A tyrosine on a helix, near a strand phenylalanine, gives this site its aromatic character. The target is a DUF4065 domain-containing protein from Thermoprotei, possibly just one domain of it, and the binder is a 117-residue nanobody.

Target sequence: MSLISLEKLIGYIVSRLGCVHPYRVSRILMLISWRFKEVYNKDLVCFTVEGFEAGYYIPEVSDVIKEGVKKDSCYKRDEVRRCAYYTCGSVDIEDVSIKKIVDSVIEQTKDLGDTDLNRLVIKDPRYNDVLKRKNICT

Starting nanobody: QVQLQESGGGLVEAGGSLRLSCLGSGLFSDINAMGWFRQAPGKEREFVASIFGSDGDTNYADSVKGRFTISRDNAKNTVYLQMSSLKPEDTAVYYCAGITSDDKLVWGQGTQVTVSS

Here is the predicted structure of the unmutated complex.
């Protein structure tokens, strides 16, 4: 039911942000998912959500990045900065409607630190439902 | 890599108090959210309390509100759960947990709390 592969979307986000903590990718992905649903009333991507009231993680985000680093395929980890960056050039999102939502969320969050970004997600009224369902996409 | 270690559990009489500690090692400052959970025999693990950020937004399960207090001491890399007015129903293994900047959930090994009537 996804309109774009989760792997491709993660790659796009990391390629746009540079060396980024996976924690940050998960928050941006959640906001993208919610924004796309608001605008088009469709699910853009599906993913697992695990966590509690104060925070969460998306297992698929760390899996994609971890496997990419392990296989020396499109991802590298900066061990000093403890962040990951994308190494396979630019990622293209051909669908203008998807790209517009994704880029808008990235721009709106670029100046938020990790704590404020997490707050933005966990204080949204939709968060409690996500915790109960343990996923985005039903 | 972050590791979490609980301590302070034990046997206590109903109405009593106990303070649990969760010591973090490694990159503790990279953990934005910490929580306490508990699991009684034959039951699912349940949320008890959480703390978020350096100034601490806290949340509590309804069953512990007014009796339990979560706090954080960043200088000691430690999160505390102060438990008072303990009831036999609070008997459980208590776990601390945290979400890291690597987008992972880490758990401690747990500490037993037993409240006798």
């Amino acid at each position: 039911m996804s309109l774009i592969s989760l792997e491709k979307l993660i790659g796009y986000i990391v390629s746009r942000l540079g060396c980024v903590h996976p924690y940050r990718v998960s928050r941006i992905l959640m906001l993208i998912s919610w924004r796309f649903k608001e605008v088009y009333n469709k699910d853009l991507v599906c993913f697992t959500v695990e966590g509690f009231e104060a925070g969460y993680y998306i297992p698929e985000v760390s899996d994609v990045i971890k496997e990419g680093v392990k296989k020396d395929s499109c991802y590298k980890r900066d061990e000093v900065r403890r962040c990951a960056y994308y190494t396979c050039g630019s990622v293209d999102i051909e669908d203008v409607s998807i790209k517009k939502i994704v880029d808008s969320v990235i721009e709106q969050t670029k100046d938020l630190g990790d704590t404020d970004l997490n707050r933005l997600v966990i204080k949204d009224p939709r968060y409690n439902d996500v915790l109960k369902r343990k996923n985005i996409c039903t | 890599q972050v590791q979490l270690q609980e301590s302070g559990g034990g046997l206590v009489e109903a109405g009593g108090s106990l303070r649990l500690s969760c010591l973090g090692s490694g990159l503790f400052s990279d953990i934005n959210a910490m929580g306490w959970f508990r699991q009684a025999p034959g039951k699912e693990r349940e949320f008890v309390a959480s703390i978020f950020g350096s100034d601490g937004d806290t949340n509590y399960a309804d069953s512990v509100k007014g009796r339990f207090t979560i706090s954080r001491d960043n200088a000691k890399n430690t999160v505390y759960l102060q438990m008072s007015s303990l009831k036999p129903e609070d008997t459980a293994v208590y776990y601390c947990a945290g979400i890291t900047s690597d987008d992972k959930l880490v758990w401690g090994q747990g500490t037993q709390v037993t409240v006798s009537s």

All structures and outcomes here are computed, so they are plausible predictions that no measurement has checked. Numbering runs sequentially along each chain, without an antibody scheme. Every replacement is in the binder, and each variant is made from and compared with the incumbent, the best design so far.

## Variant 1: L27F and D103T

Binder L27, in CDR1, touches target R82. In CDR3, D103 forms a salt bridge with target R27, hydrogen-bonds to S26 and the I58 backbone, and rests against P22, Y23 and Y57. What do L27F and D103T do together?

Prediction: The variant ranks worse. F27 still meets target R82, but T103 only grazes Y57, and binder N59 leaves target E53. Losing the aspartate's polar network is the likely cause, though neither replacement is tested alone.

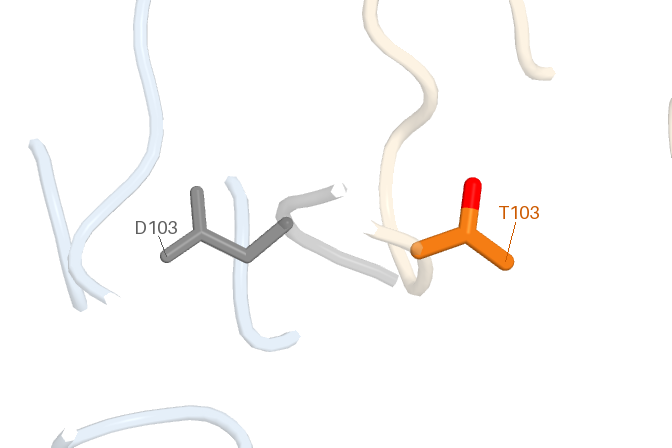
D103T with the old binder laid onto the new pose, old side chain gray and new orange; target residues, blue in other close-ups, are too distant to draw. Only one of the repeated predictions is pictured each time, with dashes for its possible hydrogen bonds; some don't hold up in repeat predictions, and the text doesn't count them.

## Variant 2: D103Y

Can D103Y put an aromatic ring where the aspartate bonds to target S26 and R27?

Prediction: It underperforms in silico. Y103 lies against target H21 and Y23 without the polar bonds, while binder L27, S50 and N59 lose contacts. The ring may nudge the whole nanobody out of position.

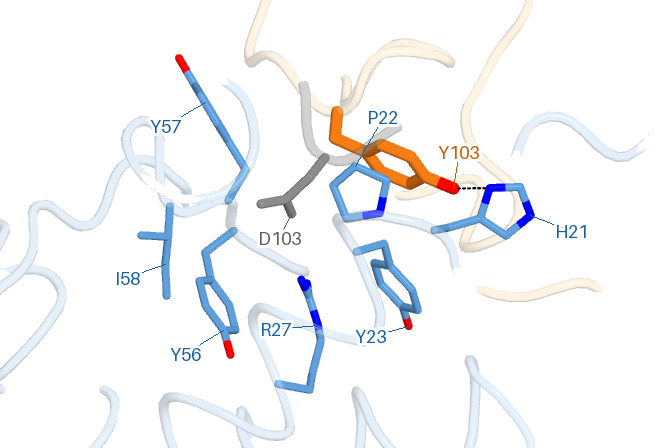
D103Y among target H21, P22, Y23, R27 and Y57.

## Variant 3: I99L and D103Y

Binder I99, in CDR3, nestles among target Y23, F52, G55 and Y56. What if I99L accompanies D103Y, which removes the salt bridge to R27?

Prediction: The pair ranks far worse than the starting design. No reliable binding arrangement emerges, so contacts cannot explain why, but the larger drop than with D103Y alone suggests that leucine adds a cost.

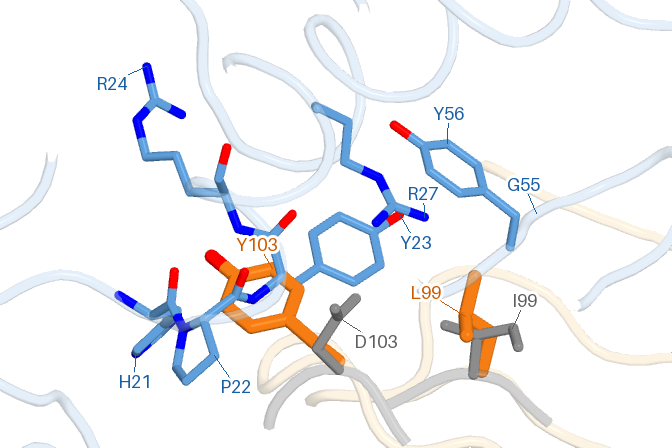
D103Y and I99L laid onto the earlier pose, near target Y23, R27, G55 and Y56.

## Variant 4: D103F

How does D103F fare, offering a wholly nonpolar ring to the aspartate's partners, target S26 and R27?

Prediction: It is expected to reduce affinity greatly, and the nanobody's placement becomes uncertain. Phenylalanine probably crowds this polar spot while replacing none of its bonds.

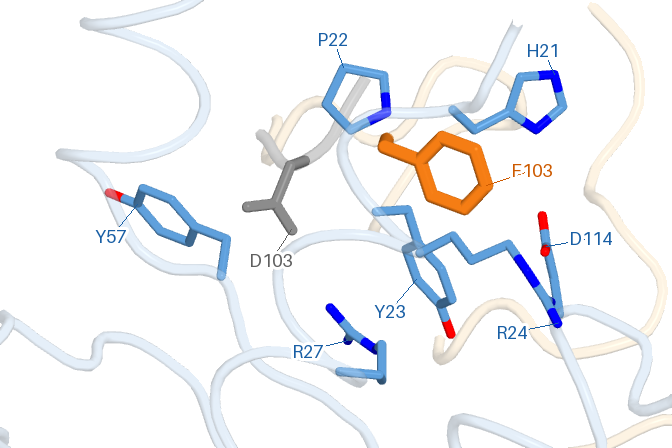
D103F laid onto the earlier pose, beside target P22, Y23, R27 and Y57.

## Variant 5: D103S

Binder D103 accepts hydrogen bonds from target S26 and the I58 backbone. What happens with the small hydroxyl side chain of D103S?

Prediction: The variant ranks far worse, with no dependable model of the complex. Serine is presumably too short to reproduce the network, so bulk alone cannot explain the losses at this position.

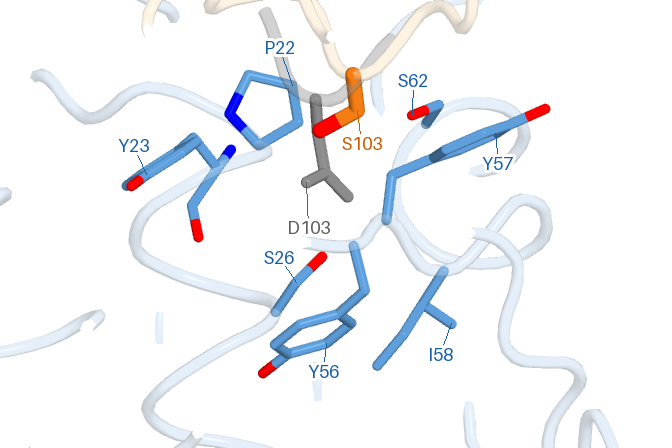
D103S with target Y23, S26, I58 and S62.

## Variant 6: D57F

In CDR2, binder D57 forms salt bridges with target R119 and K123. What follows from D57F?

Prediction: It underperforms severely in silico, and its docking is unresolved. A neutral ring cannot balance these positive charges, which suggests that the acid helps anchor CDR2.

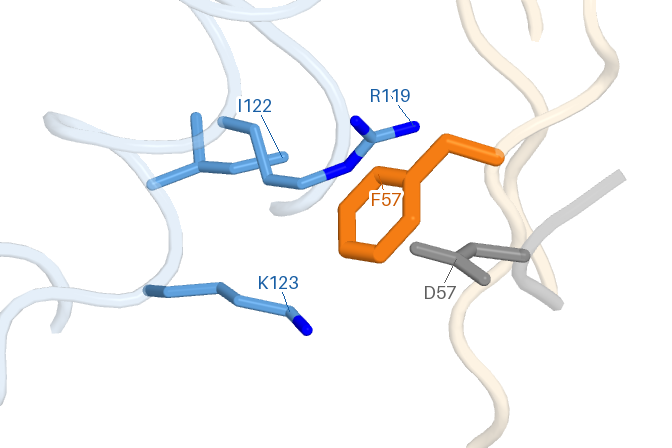
D57F facing target R119, I122 and K123.

## Variant 7: I99L

On its own, I99L merely moves a branch in the side chain that touches target Y23, F52, G55 and Y56. Does that matter?

Prediction: Leucine ranks worse. It trades target Y23 for Y57, binder D103 loses its hold on Y23 and the I58 backbone, and binder L27 leaves R82. Since the chemistry is nearly unchanged, shape seems to be what counts.

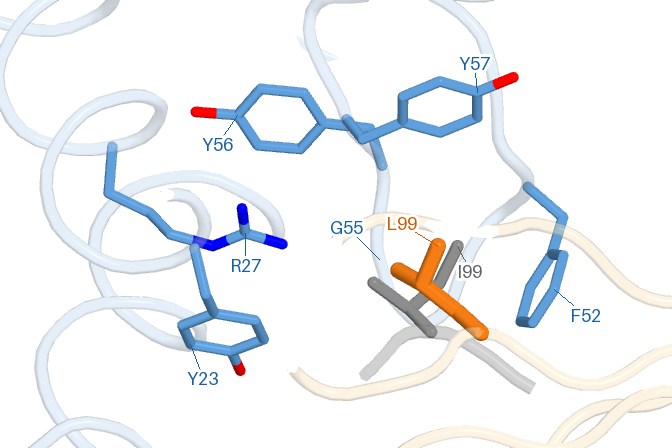
I99L among target Y23, F52, G55, Y56 and Y57.

## Variant 8: D103N

D103N keeps the aspartate's shape but removes the charge that pairs with target R27. How does it compare?

Prediction: The replacement is expected to reduce affinity. Its contacts cannot be read with confidence, but a side chain of this shape apparently needs the charge.

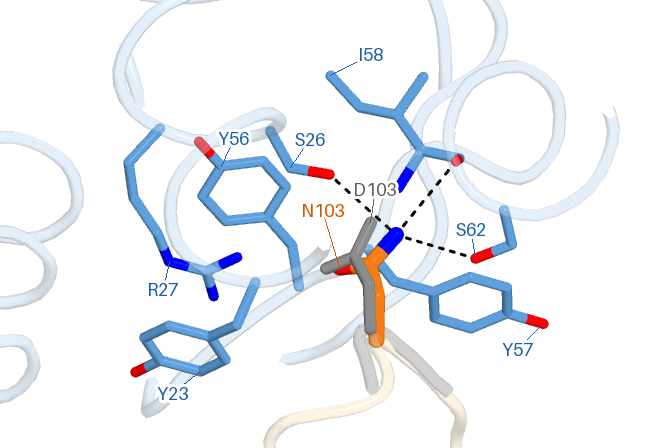
D103N near target Y23, S26, R27 and I58.

## Variant 9: D103G

D103G removes the side chain altogether, along with its bonds to target S26, R27 and I58. What is the result?

Prediction: It ranks better and becomes the incumbent. The G103 backbone now hydrogen-bonds to target S62. Glycine may let the loop bend in a way that other residues resist, while avoiding the cost of burying a polar group. On this reading, aspartate partly repays the cost of its side chain through bonds, and the other side chains tried repay less.

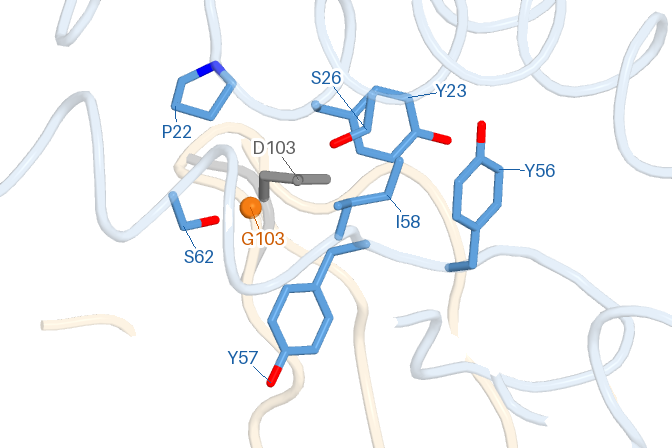
D103G with target Y23, S26, I58 and S62.

## Variant 10: I99R and D102Y

With G103 in place, binder I99 touches target Y23, F52, G55, Y56 and Y57, and D102 in the same loop forms a salt bridge with target R77. What do I99R and D102Y bring?

Prediction: Together they rank far worse, leaving no trustworthy complex. A charge among the aromatic rings and a lost salt bridge could each be responsible.

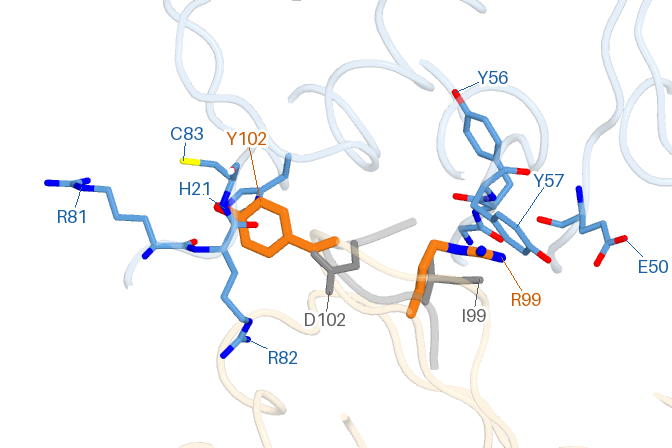
I99R and D102Y laid onto the earlier pose, near target H21, Y56, Y57 and R82.

## Variant 11: L105W

Binder L105, late in CDR3, leans on target F52 and Y57. How does the larger hydrophobic surface of L105W perform?

Prediction: It is expected to reduce affinity sharply. The binding geometry is uncertain, but the rigid indole is plausibly too large for the space that leucine fills.

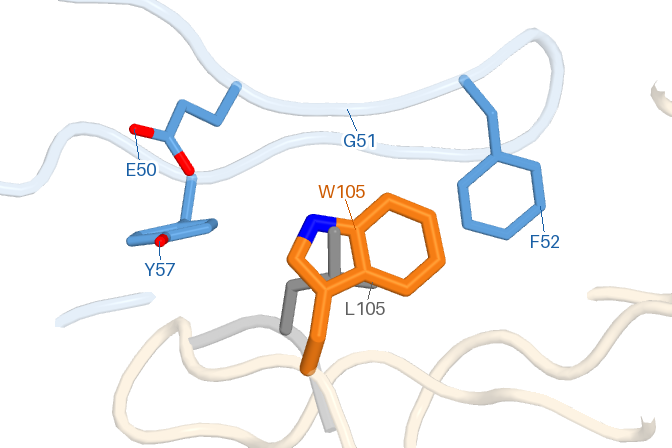
L105W beside target E50, G51, F52 and Y57.

## Variant 12: A97G and T100L

In CDR3, binder A97 just brushes target F52, as T100 does target Y23. What comes of combining A97G and T100L?

Prediction: The variant underperforms heavily in silico and finds no clear placement. Such faint original contacts do not explain this; either residue may instead support the loop's shape.

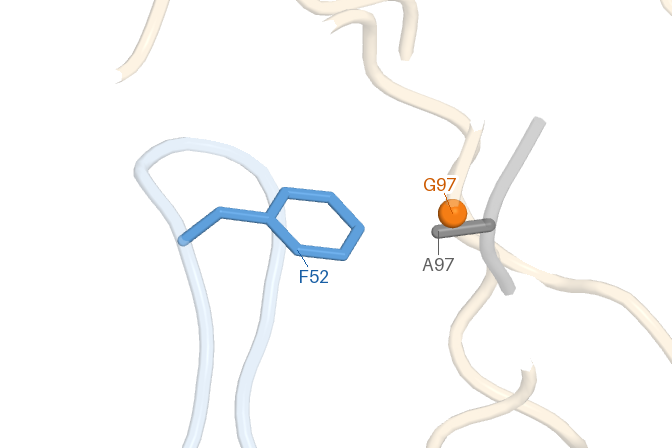
A97G next to target F52.

## Variant 13: L27D

Binder L27 lies along target R82, which also pairs with binder D30. What does L27D do by offering the arginine another acid?

Prediction: It ranks far worse, and no new salt bridge can be established from the uncertain structure. Leucine may be needed against the arginine's nonpolar stem, or the added acid may repel D30.

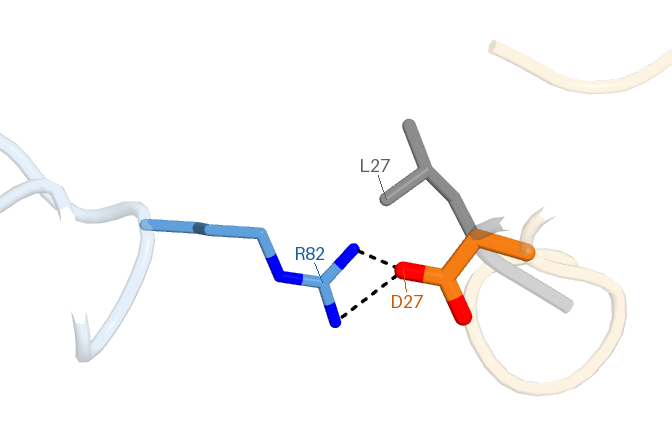
L27D next to target R82.

## Variant 14: S101L

Binder S101, in CDR3, touches target H21 and shares a backbone-to-backbone hydrogen bond with Y23. How does S101L fare?

Prediction: It outperforms the incumbent in silico and is carried forward with D103G. L101 keeps the serine's contacts and adds side-chain packing against target Y23, while binder N32 gains hydrogen bonds to target Y23 and T115. Leucine probably covers the tyrosine ring and helps settle CDR1 beside it.

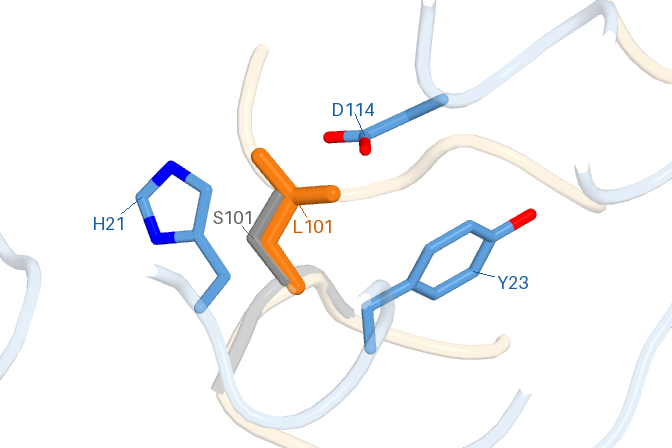
S101L with target H21, Y23 and D114.

## Variant 15: G35E and D102Y

Binder G35, in CDR1, scarcely reaches target F52, and D102 pairs with target R77. What is the effect of G35E with D102Y?

Prediction: The pair ranks far worse, despite new contacts. E35 meets target F52, E53 and A54 and hydrogen-bonds to the E53 and A54 backbone, but sits near the negative charge of E53. Y102 touches target H21 and R82 and makes hydrogen bonds to S62, R77 and R82. Binder S50 loses target F52, and I99 loses Y57. Charge repulsion and the missing salt bridge may outweigh the gains, though their shares are unknown.

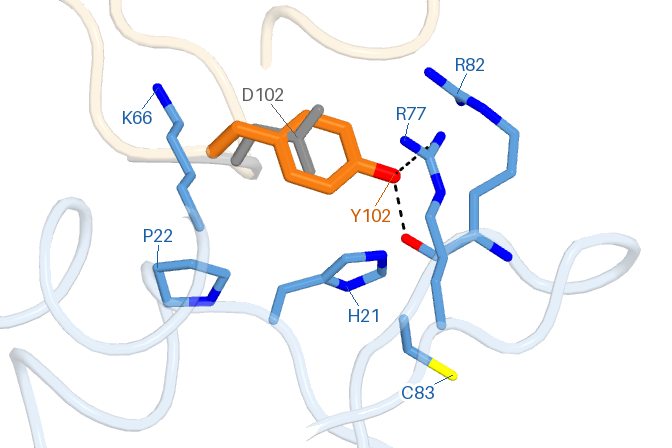
D102Y among target H21, K66, R77 and R82.

## Variant 16: A33S and K104Y

Binder A33, in CDR1, sits against target A54, while K104 in CDR3 only skims target Y57. What do A33S and K104Y achieve?

Prediction: They are expected to enhance affinity, and both are kept. S33 retains the A54 contact and adds hydrogen bonds to target Y23 and the A54 backbone; Y104 still hardly meets Y57. The contacts point toward the serine hydroxyl, but removing a lysine that began near target K66 could also help, and no variant separates the two.

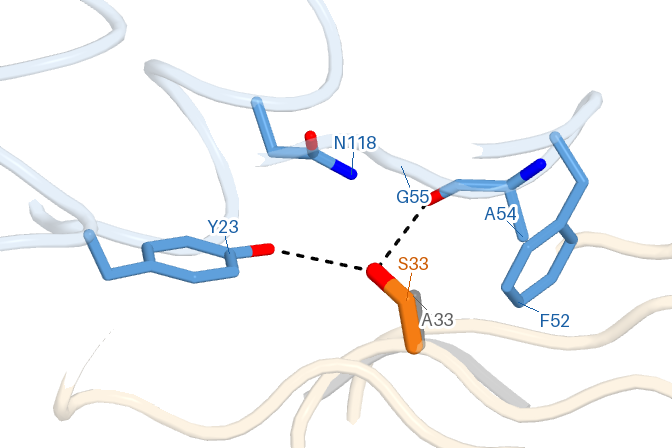
A33S near target Y23, F52, A54 and G55.

## What this target wants

The best design carries A33S, S101L, D103G and K104Y. It ranks far better than the start, and its interface is modelled with confidence.

Final nanobody: QVQLQESGGGLVEAGGSLRLSCLGSGLFSDINSMGWFRQAPGKEREFVASIFGSDGDTNYADSVKGRFTISRDNAKNTVYLQMSSLKPEDTAVYYCAGITLDGYLVWGQGTQVTVSS

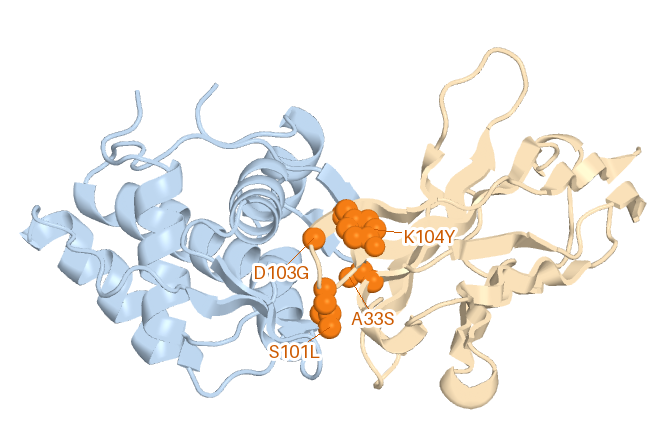
The final complex, target pale blue and binder pale orange, with side chains that differ from the start as orange spheres.

The predictions favor surrounding target Y23 with isoleucine at binder position 99, leucine at 101, and small hydrogen-bonding side chains at 32 and 33. Target F52 is met by binder F37, S50, I99 and L105, while the binder's own F52 covers target A54, T115, R119 and I122. At binder 103 they favor glycine first and aspartate next.

They also favor keeping acids opposite the target's arginines: binder D57 with R119, D102 with R77, and the unvaried D30 with R82, beside leucine at 27. Of these acids, only D57 is tested alone.

The changes to avoid are other side chains at 103, even a conservative swap at 99, tryptophan at 105, an acid at 27 and probably one near target E53. Extra contacts alone do not ensure better predicted affinity; shape and charge must also suit the site.